# Mutations in a minibinder against the hydrolase MhqD

The target is the hydrolase MhqD, and the binder is a 64-residue miniprotein. All structures and outcomes described here are computed, with each predicted complex judged at its interface, and none is measured.

Target sequence: MNYFYQKNNNDTLIVLFHGTGGNEYQLLQLMGDVYHNADILSFEGNFGEGISRRFFPPLVNGQLERERYNEAVQSFMSIWDTLKLQYRHIVLIGYSNGANFIIGLLEQGIKVDEAILMHPSNLGYDISNASSAIRIILTAGANDYIAPAGQVKQLEQQFATKFKDVKFILLDGGHELDEQEAITIKSYVN

Starting binder: MLFEVAEIESFDDRRRRDVVYRVFRTEDGEFVVVRVSDDDDTDGEYDFDENLVKYLFKQARRAL

Computed backbone of the complex, before any changes:
């Protein structure tokens, strides 16, 4: 799996997961400095290419293909474990497809400190095995017709039954990321 | 004349090597990005991803 890794000699690591059609560079400008001078590790999805690039196979009849989704997640967990990352504070940040992929990592019990999930869909998750100590931030666009805010609110309600610290942030705008969303998130976590 | 304003160390997993991005500013205020690798490979240096360039320039502006 390809990745961009920038070392700034910092105890905080930001780990980035792009949206459909993105790459390891997509989120750098907007989210790379959400924590001041953090180290950055940004992955390139290995399913599809170009405008279809993603972290797991497309939905089938509007539903996760659960076995292949779990395979993609478990394959990533294997890579993650081989990296042997030693940071005091690890933050996962995902956008759209990348946000949905992070929830699979949460299902598998990934050990991190925070997860920032931008414009996720509600694809039917079981978070019973997730670490309850992870700080969760969920964002949604009020005019997002791809990942409707109502679905993200349903995720918040589910996540509040498991995680001790869950925040839902509703922004003006649609599915696309913009500077206002990045500024709002940066202001909230600092 | 070129004034170096930022140096960003990274790892290129596709080539499995360390790379350094050096960002320079011209006297006219334009930014120039140079990629340096351990083996001094010049192939593909002209194919910078647009989002990578935007990020590198953002980092360079913050260093000023």
């Amino acid at each position: 799996m390809n990745y961009f890794y920038q070392k700034n000699n910092n105890d905080t690591l930001i780990v980035l997961f792009h949206g459909t059609g993105g790459n390891e560079y997509q989120l750098l400008q907007l989210m790379g400095d959400v924590y001041h001078n953090a180290d950055i590790l940004s992955f390139e999805g290995n399913f599809g290419e170009g405008i279809s690039r993603r972290f797991f196979p497309p939905l089938v009849n509007g539903q996760l293909e659960r076995e292949r989704y779990n395979e993609a997640v478990q394959s990533f967990m294997s890579i993650w474990d081989t990296l042997k990352l030693q940071y005091r504070h690890i933050v996962l940040i995902g956008y759209s497809n990348g946000a949905n992929f992070i929830i699979g990592l949460l299902e598998q019990g990934i050990k991190v400190d925070e997860a920032i999930l931008m414009h996720p869909s509600n694809l039917g998750y079981d978070i019973s095995n997730a670490s309850s100590a992870i700080r969760i931030i969920l964002t949604a666009g009020a005019n997002d017709y791809i990942a409707p805010a109502g679905q993200v609110k349903q995720l918040e309600q589910q996540f509040a039954t498991k995680f001790k610290d869950v925040k839902f942030i509703l922004l003006d705008g649609g599915h696309e990321l913009d500077e206002q969303e990045a500024i709002t998130i940066k202001s909230y976590v600092n | 004349m070129l004034f170096e304003v930022a140096e960003i160390e990274s790892f290129d997993d596709r080539r499995r090597r360390d790379v350094v991005y050096r960002v320079f500013r011209t006297e006219d205020g334009e930014f120039v990005v140079v990629r340096v690798s351990d083996d001094d490979d010049t192939d593909g240096e002209y194919d910078f991803d647009e989002n990578l360039v935007k990020y590198l320039f953002k980092q360079a502006r913050r260093a000023l």

The site combines the target's N-terminal strand, from Tyr3 to Lys7, with a neighbouring helix bearing Tyr25, Gln26, Leu28 and Gln29, followed by Gly32 and Asp33 in a loop. The starting binder lays its first strand beside the target strand and its helix against the target helix. Mutations use binder numbering, and each variant is made from and compared with the running best, initially the starting design.

## p.Arg62Lys

The p.Arg62Lys variant leaves predicted binding essentially unchanged, and the starting design remains the running best. Arginine and lysine at this helical position both form a salt bridge with target Asp33, suggesting that either positive group serves.

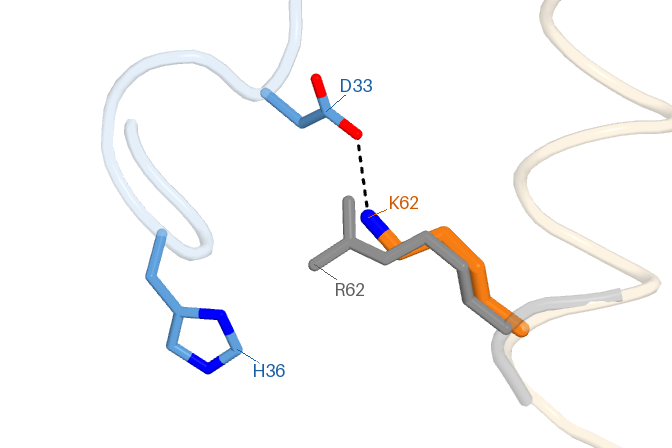
Close-up of p.Arg62Lys near target Asp33 and His36, with the old side chain gray, the new one orange and target residues blue. The close-ups each come from a single predicted structure, whose polar contacts are dashed; a bond that most other predictions lack is treated as absent in the text.

## p.Ser10Met/p.Asp49Ser

With p.Ser10Met/p.Asp49Ser, the modelled interface deteriorates sharply. Binder Ser10, in the first strand, lies against target Phe4 and hydrogen-bonds to the Tyr5 backbone, while binder Asp49, in a loop, hydrogen-bonds to target Asn23 and touches Tyr25. The variant has no reliable placement on the target, and the two mutations' effects cannot be separated.

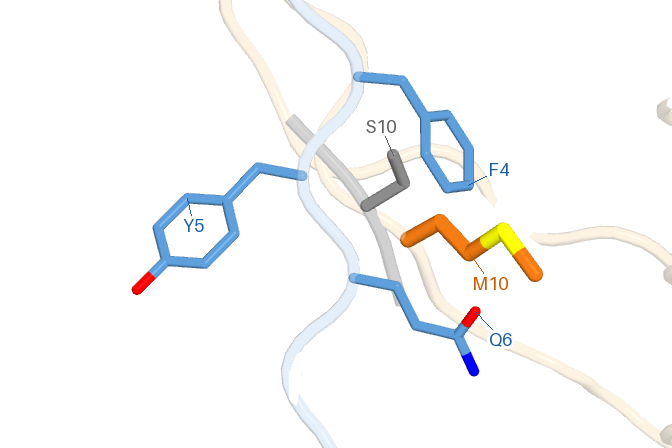
The p.Ser10Met mutation with target Phe4, Tyr5 and Gln6.

## p.Tyr21Phe

The p.Tyr21Phe variant comes out behind in the prediction. The mutation removes a hydroxyl from the binder's second strand, but either ring only grazes target Phe4, so the contacts do not explain the loss.

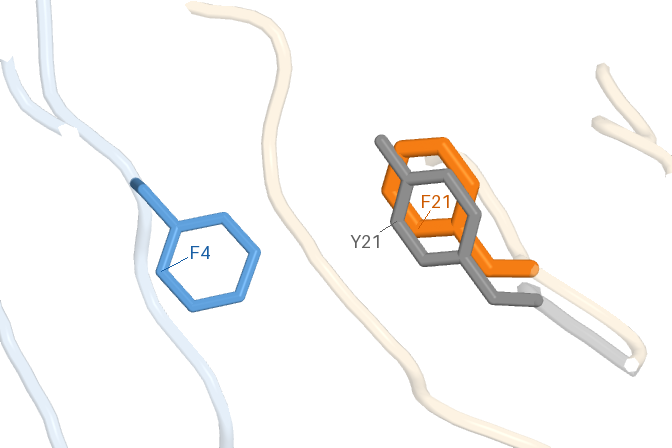
The p.Tyr21Phe mutation beside target Phe4.

## p.Arg14Phe/p.Arg62Asp

Together, p.Arg14Phe/p.Arg62Asp are predicted to impair binding. Binder Arg14, in a loop, touches target Asn2 and forms salt bridges with Glu24 and Glu44, and binder Arg62 pairs with target Asp33. The variant's position on the target is uncertain. Removing both positive charges and adding a carboxylate where Asp33 could repel it are plausible causes, though neither mutation is isolated.

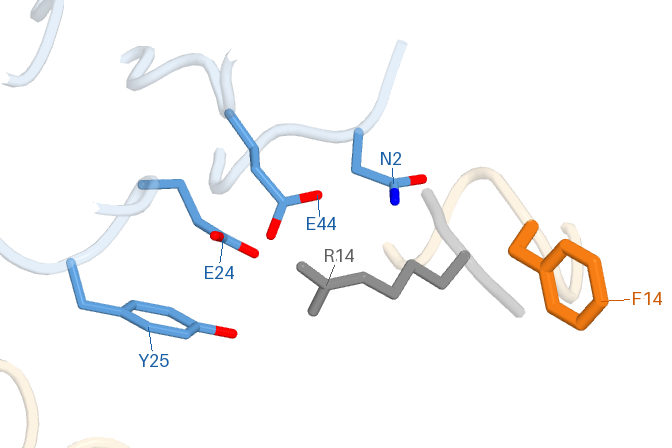
The p.Arg14Phe mutation, laid onto the earlier pose, with target Asn2, Glu24, Tyr25 and Glu44.

## p.Tyr55Arg

Predicted binding is much weaker with p.Tyr55Arg. From the binder's helix, Tyr55 hydrogen-bonds to target Gln6 and nestles among Gln6, Leu28, Gln29 and Ile40. With arginine, the complex cannot be modelled dependably. A flexible, charged chain probably substitutes poorly for a flat ring on this partly nonpolar patch.

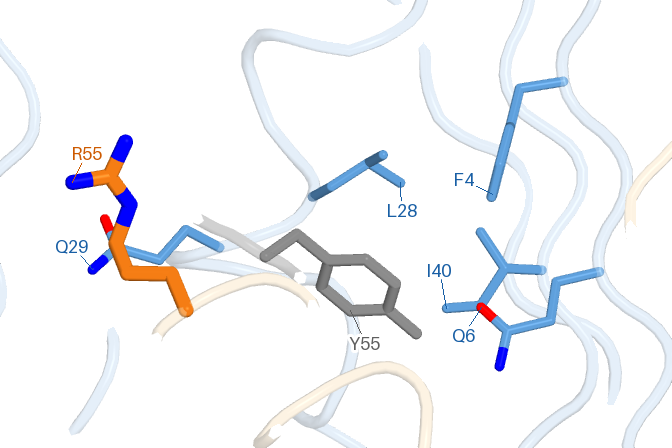
The p.Tyr55Arg mutation, laid onto the earlier pose, with target Phe4, Gln6, Leu28, Gln29 and Ile40.

## p.Lys58Ile

The modelled interface deteriorates with p.Lys58Ile. Lys58 in the binder's helix hydrogen-bonds to the backbone of target Gln29 and forms a salt bridge with Asp33. Isoleucine merely rests against Gln29, which apparently does not make up for the lost polar interactions.

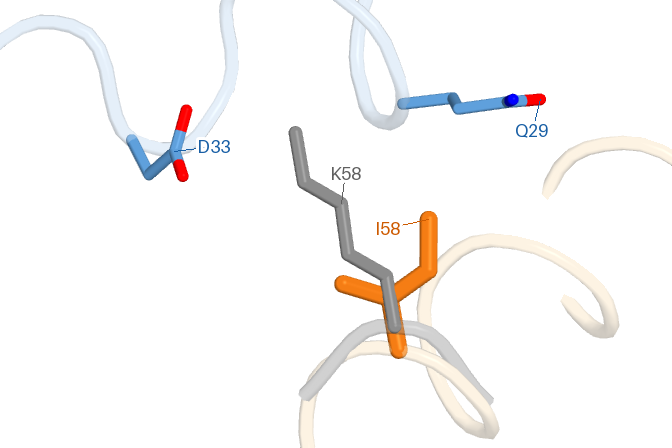
The p.Lys58Ile mutation with target Gln29 and Asp33.

## p.Tyr55Leu

The p.Tyr55Leu mutation is predicted to impair binding. Leucine keeps binder position 55 nonpolar, but it is shorter than tyrosine and cannot hydrogen-bond to target Gln6 through its side chain. No trustworthy binding arrangement emerges, suggesting that hydrophobicity alone is insufficient here.

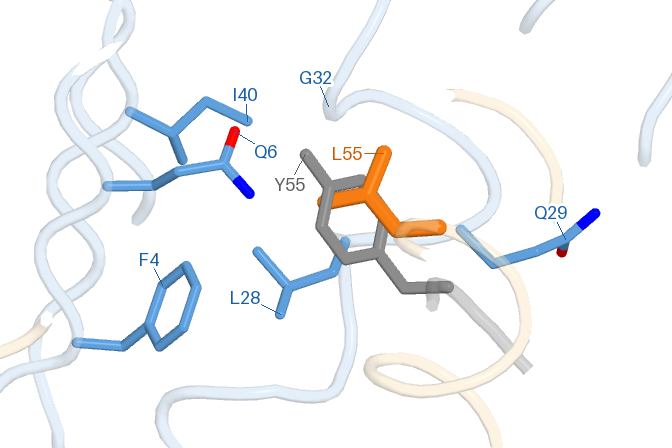
The p.Tyr55Leu mutation with target Phe4, Gln6, Leu28, Gln29, Gly32 and Ile40.

## p.Glu9Ile/p.Ser10Ile

The p.Glu9Ile/p.Ser10Ile variant comes out ahead in the prediction and becomes the running best. Binder Glu9 only skims the target strand, whereas Ile9 makes a backbone hydrogen bond with target Tyr5 and lies against Tyr5 and Lys7. Binder position 10 gives up the serine's hydrogen bond and touches the target only lightly.

The pose shifts as Ile9 takes over the Tyr5 pairing from binder Phe11, a change in strand register. Binder Glu7 now pairs with the backbone of target Lys7, binder Ala6 meets target Gln6 and binder Ile8 reaches target Phe4, while binder Asp13 leaves target Tyr3. Isoleucine's preference for strands may favor this alignment, but the gain belongs to the two mutations jointly.

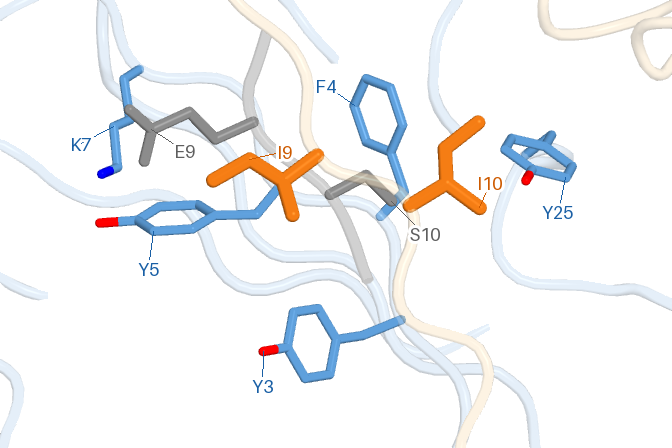
The p.Glu9Ile/p.Ser10Ile mutations, with the old binder laid onto the new pose, beside target Tyr3, Phe4, Tyr5, Lys7 and Tyr25.

## p.Ala63Leu

Predicted binding is weaker with p.Ala63Leu. Neither residue at this position near the end of the binder's helix contacts the target consistently, so the interface offers no explanation.

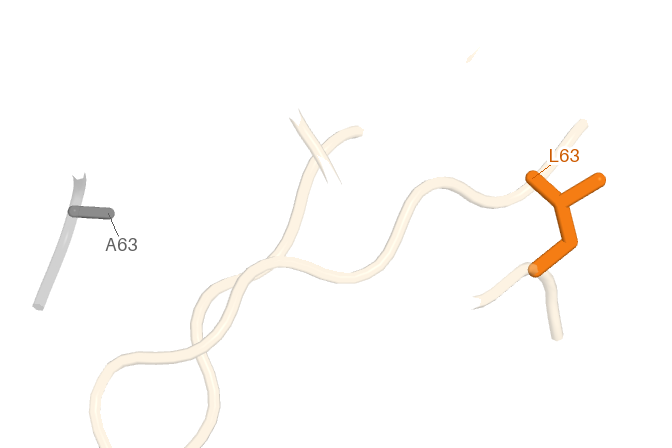
The p.Ala63Leu mutation, with the old binder laid onto the new pose and no target residue close enough to be drawn.

## p.Ile10Thr

The p.Ile10Thr variant falls far behind in the prediction. Threonine sits against target Phe4 more firmly than isoleucine does, and binder Tyr55 gains contact with target Ile40. However, binder Ala6, Glu7 and Ile9 lose interactions with target Gln6, Lys7 and Tyr5, respectively. Ile10 thus appears to support the strand alignment despite little direct contact, and a polar residue of similar shape does not replace it.

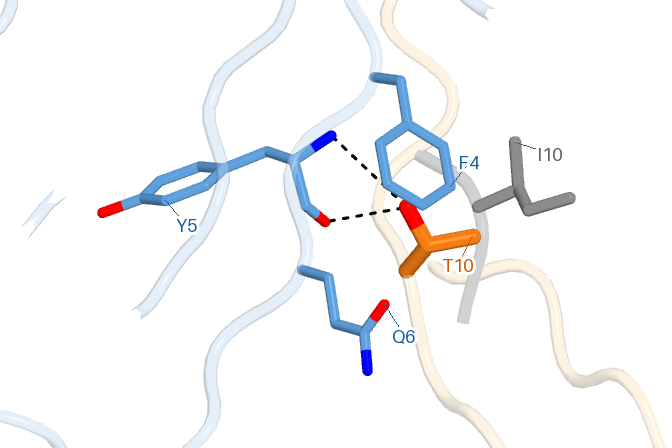
The p.Ile10Thr mutation, with the old binder laid onto the new pose, near target Phe4, Tyr5 and Gln6.

## p.Ile8Tyr/p.Tyr55Leu

The combination p.Ile8Tyr/p.Tyr55Leu is predicted to impair binding severely. Binder Ile8 fits against target Phe4 and Gln6, whereas tyrosine only brushes Gln6 and Asn8. Binder Leu55 touches target Leu28 and Gly32 but loses Gln6. Binder Ile10 gains target Phe4, yet the strand interactions lost in the previous variant disappear again. Since p.Tyr55Leu alone was tested on an earlier design, each mutation's share is unclear.

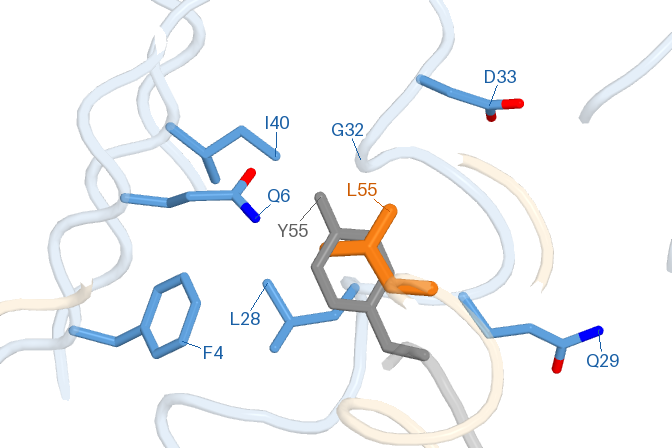
The p.Tyr55Leu mutation with target Phe4, Gln6, Leu28, Gln29, Gly32, Asp33 and Ile40.

## p.Ile8Met

With p.Ile8Met, predicted binding is much weaker. Methionine loses target Phe4 and scarcely reaches Gln6. Binder Glu7 and Ile9 lose their backbone bonds to the target, and binder Phe11 pairs with target Tyr5 again, as in the starting design. The branched shape of isoleucine seems to matter beyond its nonpolar character.

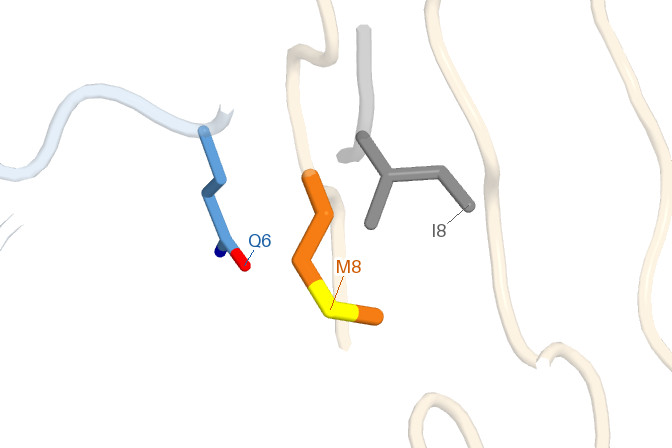
The p.Ile8Met mutation beside target Gln6, with the old binder laid onto the new pose.

## p.Ile8Asn

The p.Ile8Asn variant comes out behind in the prediction. Asparagine hydrogen-bonds to target Gln6 but leaves Phe4, and the pose shifts, with binder Phe11 again replacing Ile9 opposite target Tyr5. The new bond apparently cannot offset the lost strand pairing.

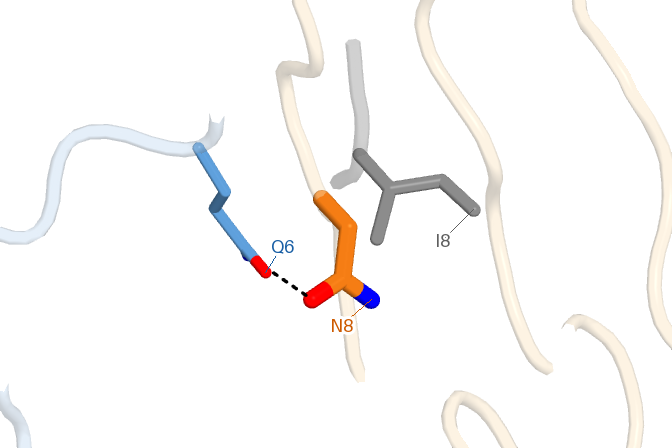
The p.Ile8Asn mutation beside target Gln6, with the old binder laid onto the new pose.

## p.Asp49Phe

Under p.Asp49Phe, the modelled interface deteriorates. Phenylalanine retains contact with target Tyr25 but lacks the aspartate's hydrogen bond to Asn23. Binder Glu7 gains a salt bridge with target Lys7, but binder Ala6 and Leu52 lose contacts and binder Tyr55 loses its hydrogen bond to target Gln6. The small polar residue may help seat the adjoining binder helix.

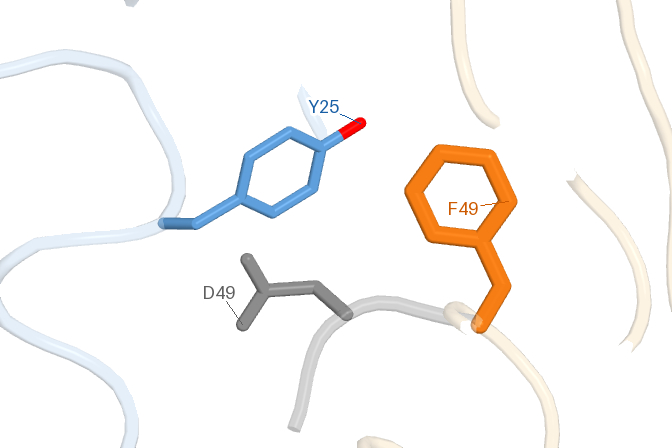
The p.Asp49Phe mutation beside target Tyr25, with the old binder laid onto the new pose.

## p.Ala6Met

The p.Ala6Met mutation is predicted to improve binding and joins the two isoleucines in the running best. Both residues lie against target Gln6 from the binder's first strand. Methionine gains no new partner, but its longer side chain may cover this one more fully.

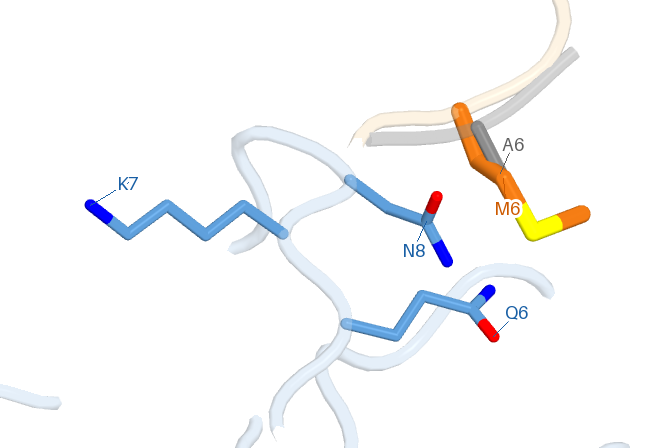
The p.Ala6Met mutation with target Gln6, Lys7 and Asn8.

## p.Phe11Gly

The p.Phe11Gly variant comes out about level in the prediction and is not carried forward. Glycine keeps the backbone hydrogen bond that binder Phe11 now makes with target Tyr3 but loses the ring contact. Binder Ile9 and Asp18 both gain contact with Tyr3, Asp18 also by a hydrogen bond, which may compensate.

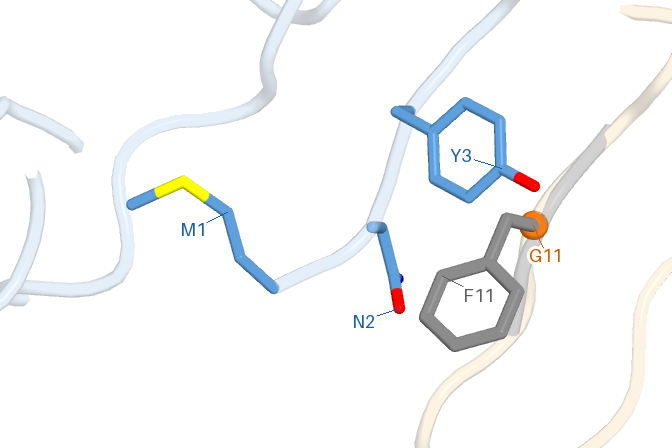
The p.Phe11Gly mutation with target Met1, Asn2 and Tyr3.

## p.Val5Leu

With p.Val5Leu, the modelled interface improves, and this variant becomes the running best. Either residue in the binder's first strand makes only marginal contact with target Asn8, leaving the gain unexplained.

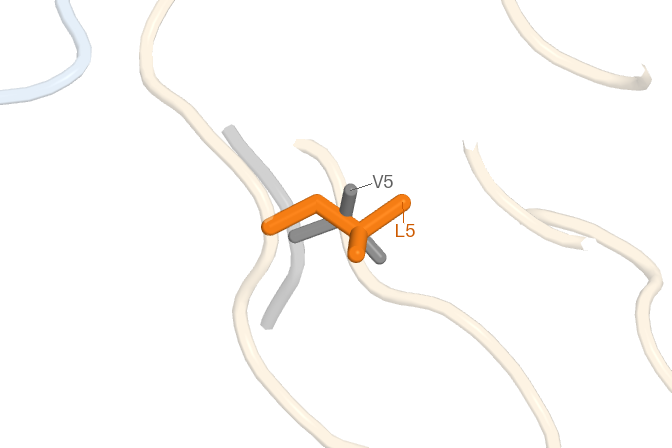
The p.Val5Leu mutation, with no target residue close enough to be drawn.

## The final design

The best design overall carries p.Val5Leu/p.Ala6Met/p.Glu9Ile/p.Ser10Ile. It comes out far ahead of the starting design in the prediction, and its interface is modelled with confidence.

Final binder: MLFELMEIIIFDDRRRRDVVYRVFRTEDGEFVVVRVSDDDDTDGEYDFDENLVKYLFKQARRAL

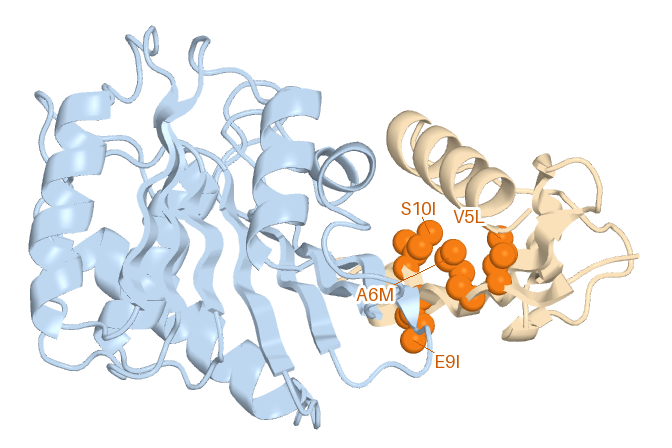
The final complex, with the target pale blue, the binder pale orange and side chains that differ from the start as orange spheres.

## What the predictions favor against MhqD

The predictions favor a binder strand whose positions 7, 9 and 11 pair through the backbone with target Lys7, Tyr5 and Tyr3. Binder Ile8 covers target Phe4 and Gln6, and the Ile9 and Ile10 pair appears to set the register. Methionine at binder position 6 and leucine at 5 add predicted gains, while the ring at 11 seems dispensable.

On the helical side, they favor tyrosine at binder position 55 against target Gln6 and Leu28, lysine at 58 and either arginine or lysine at 62 facing target Asp33, and aspartate at 49 for target Asn23. Binder Asn51 and Leu52, both untested, rest against target Tyr25.

The predictions disfavor replacing binder Ile8 or Tyr55, placing threonine at 10, and trading the polar interactions of Asp49 or Lys58 for nonpolar contact. Phenylalanine at binder position 21 and leucine at 63 are also disfavored, for reasons the contacts do not reveal.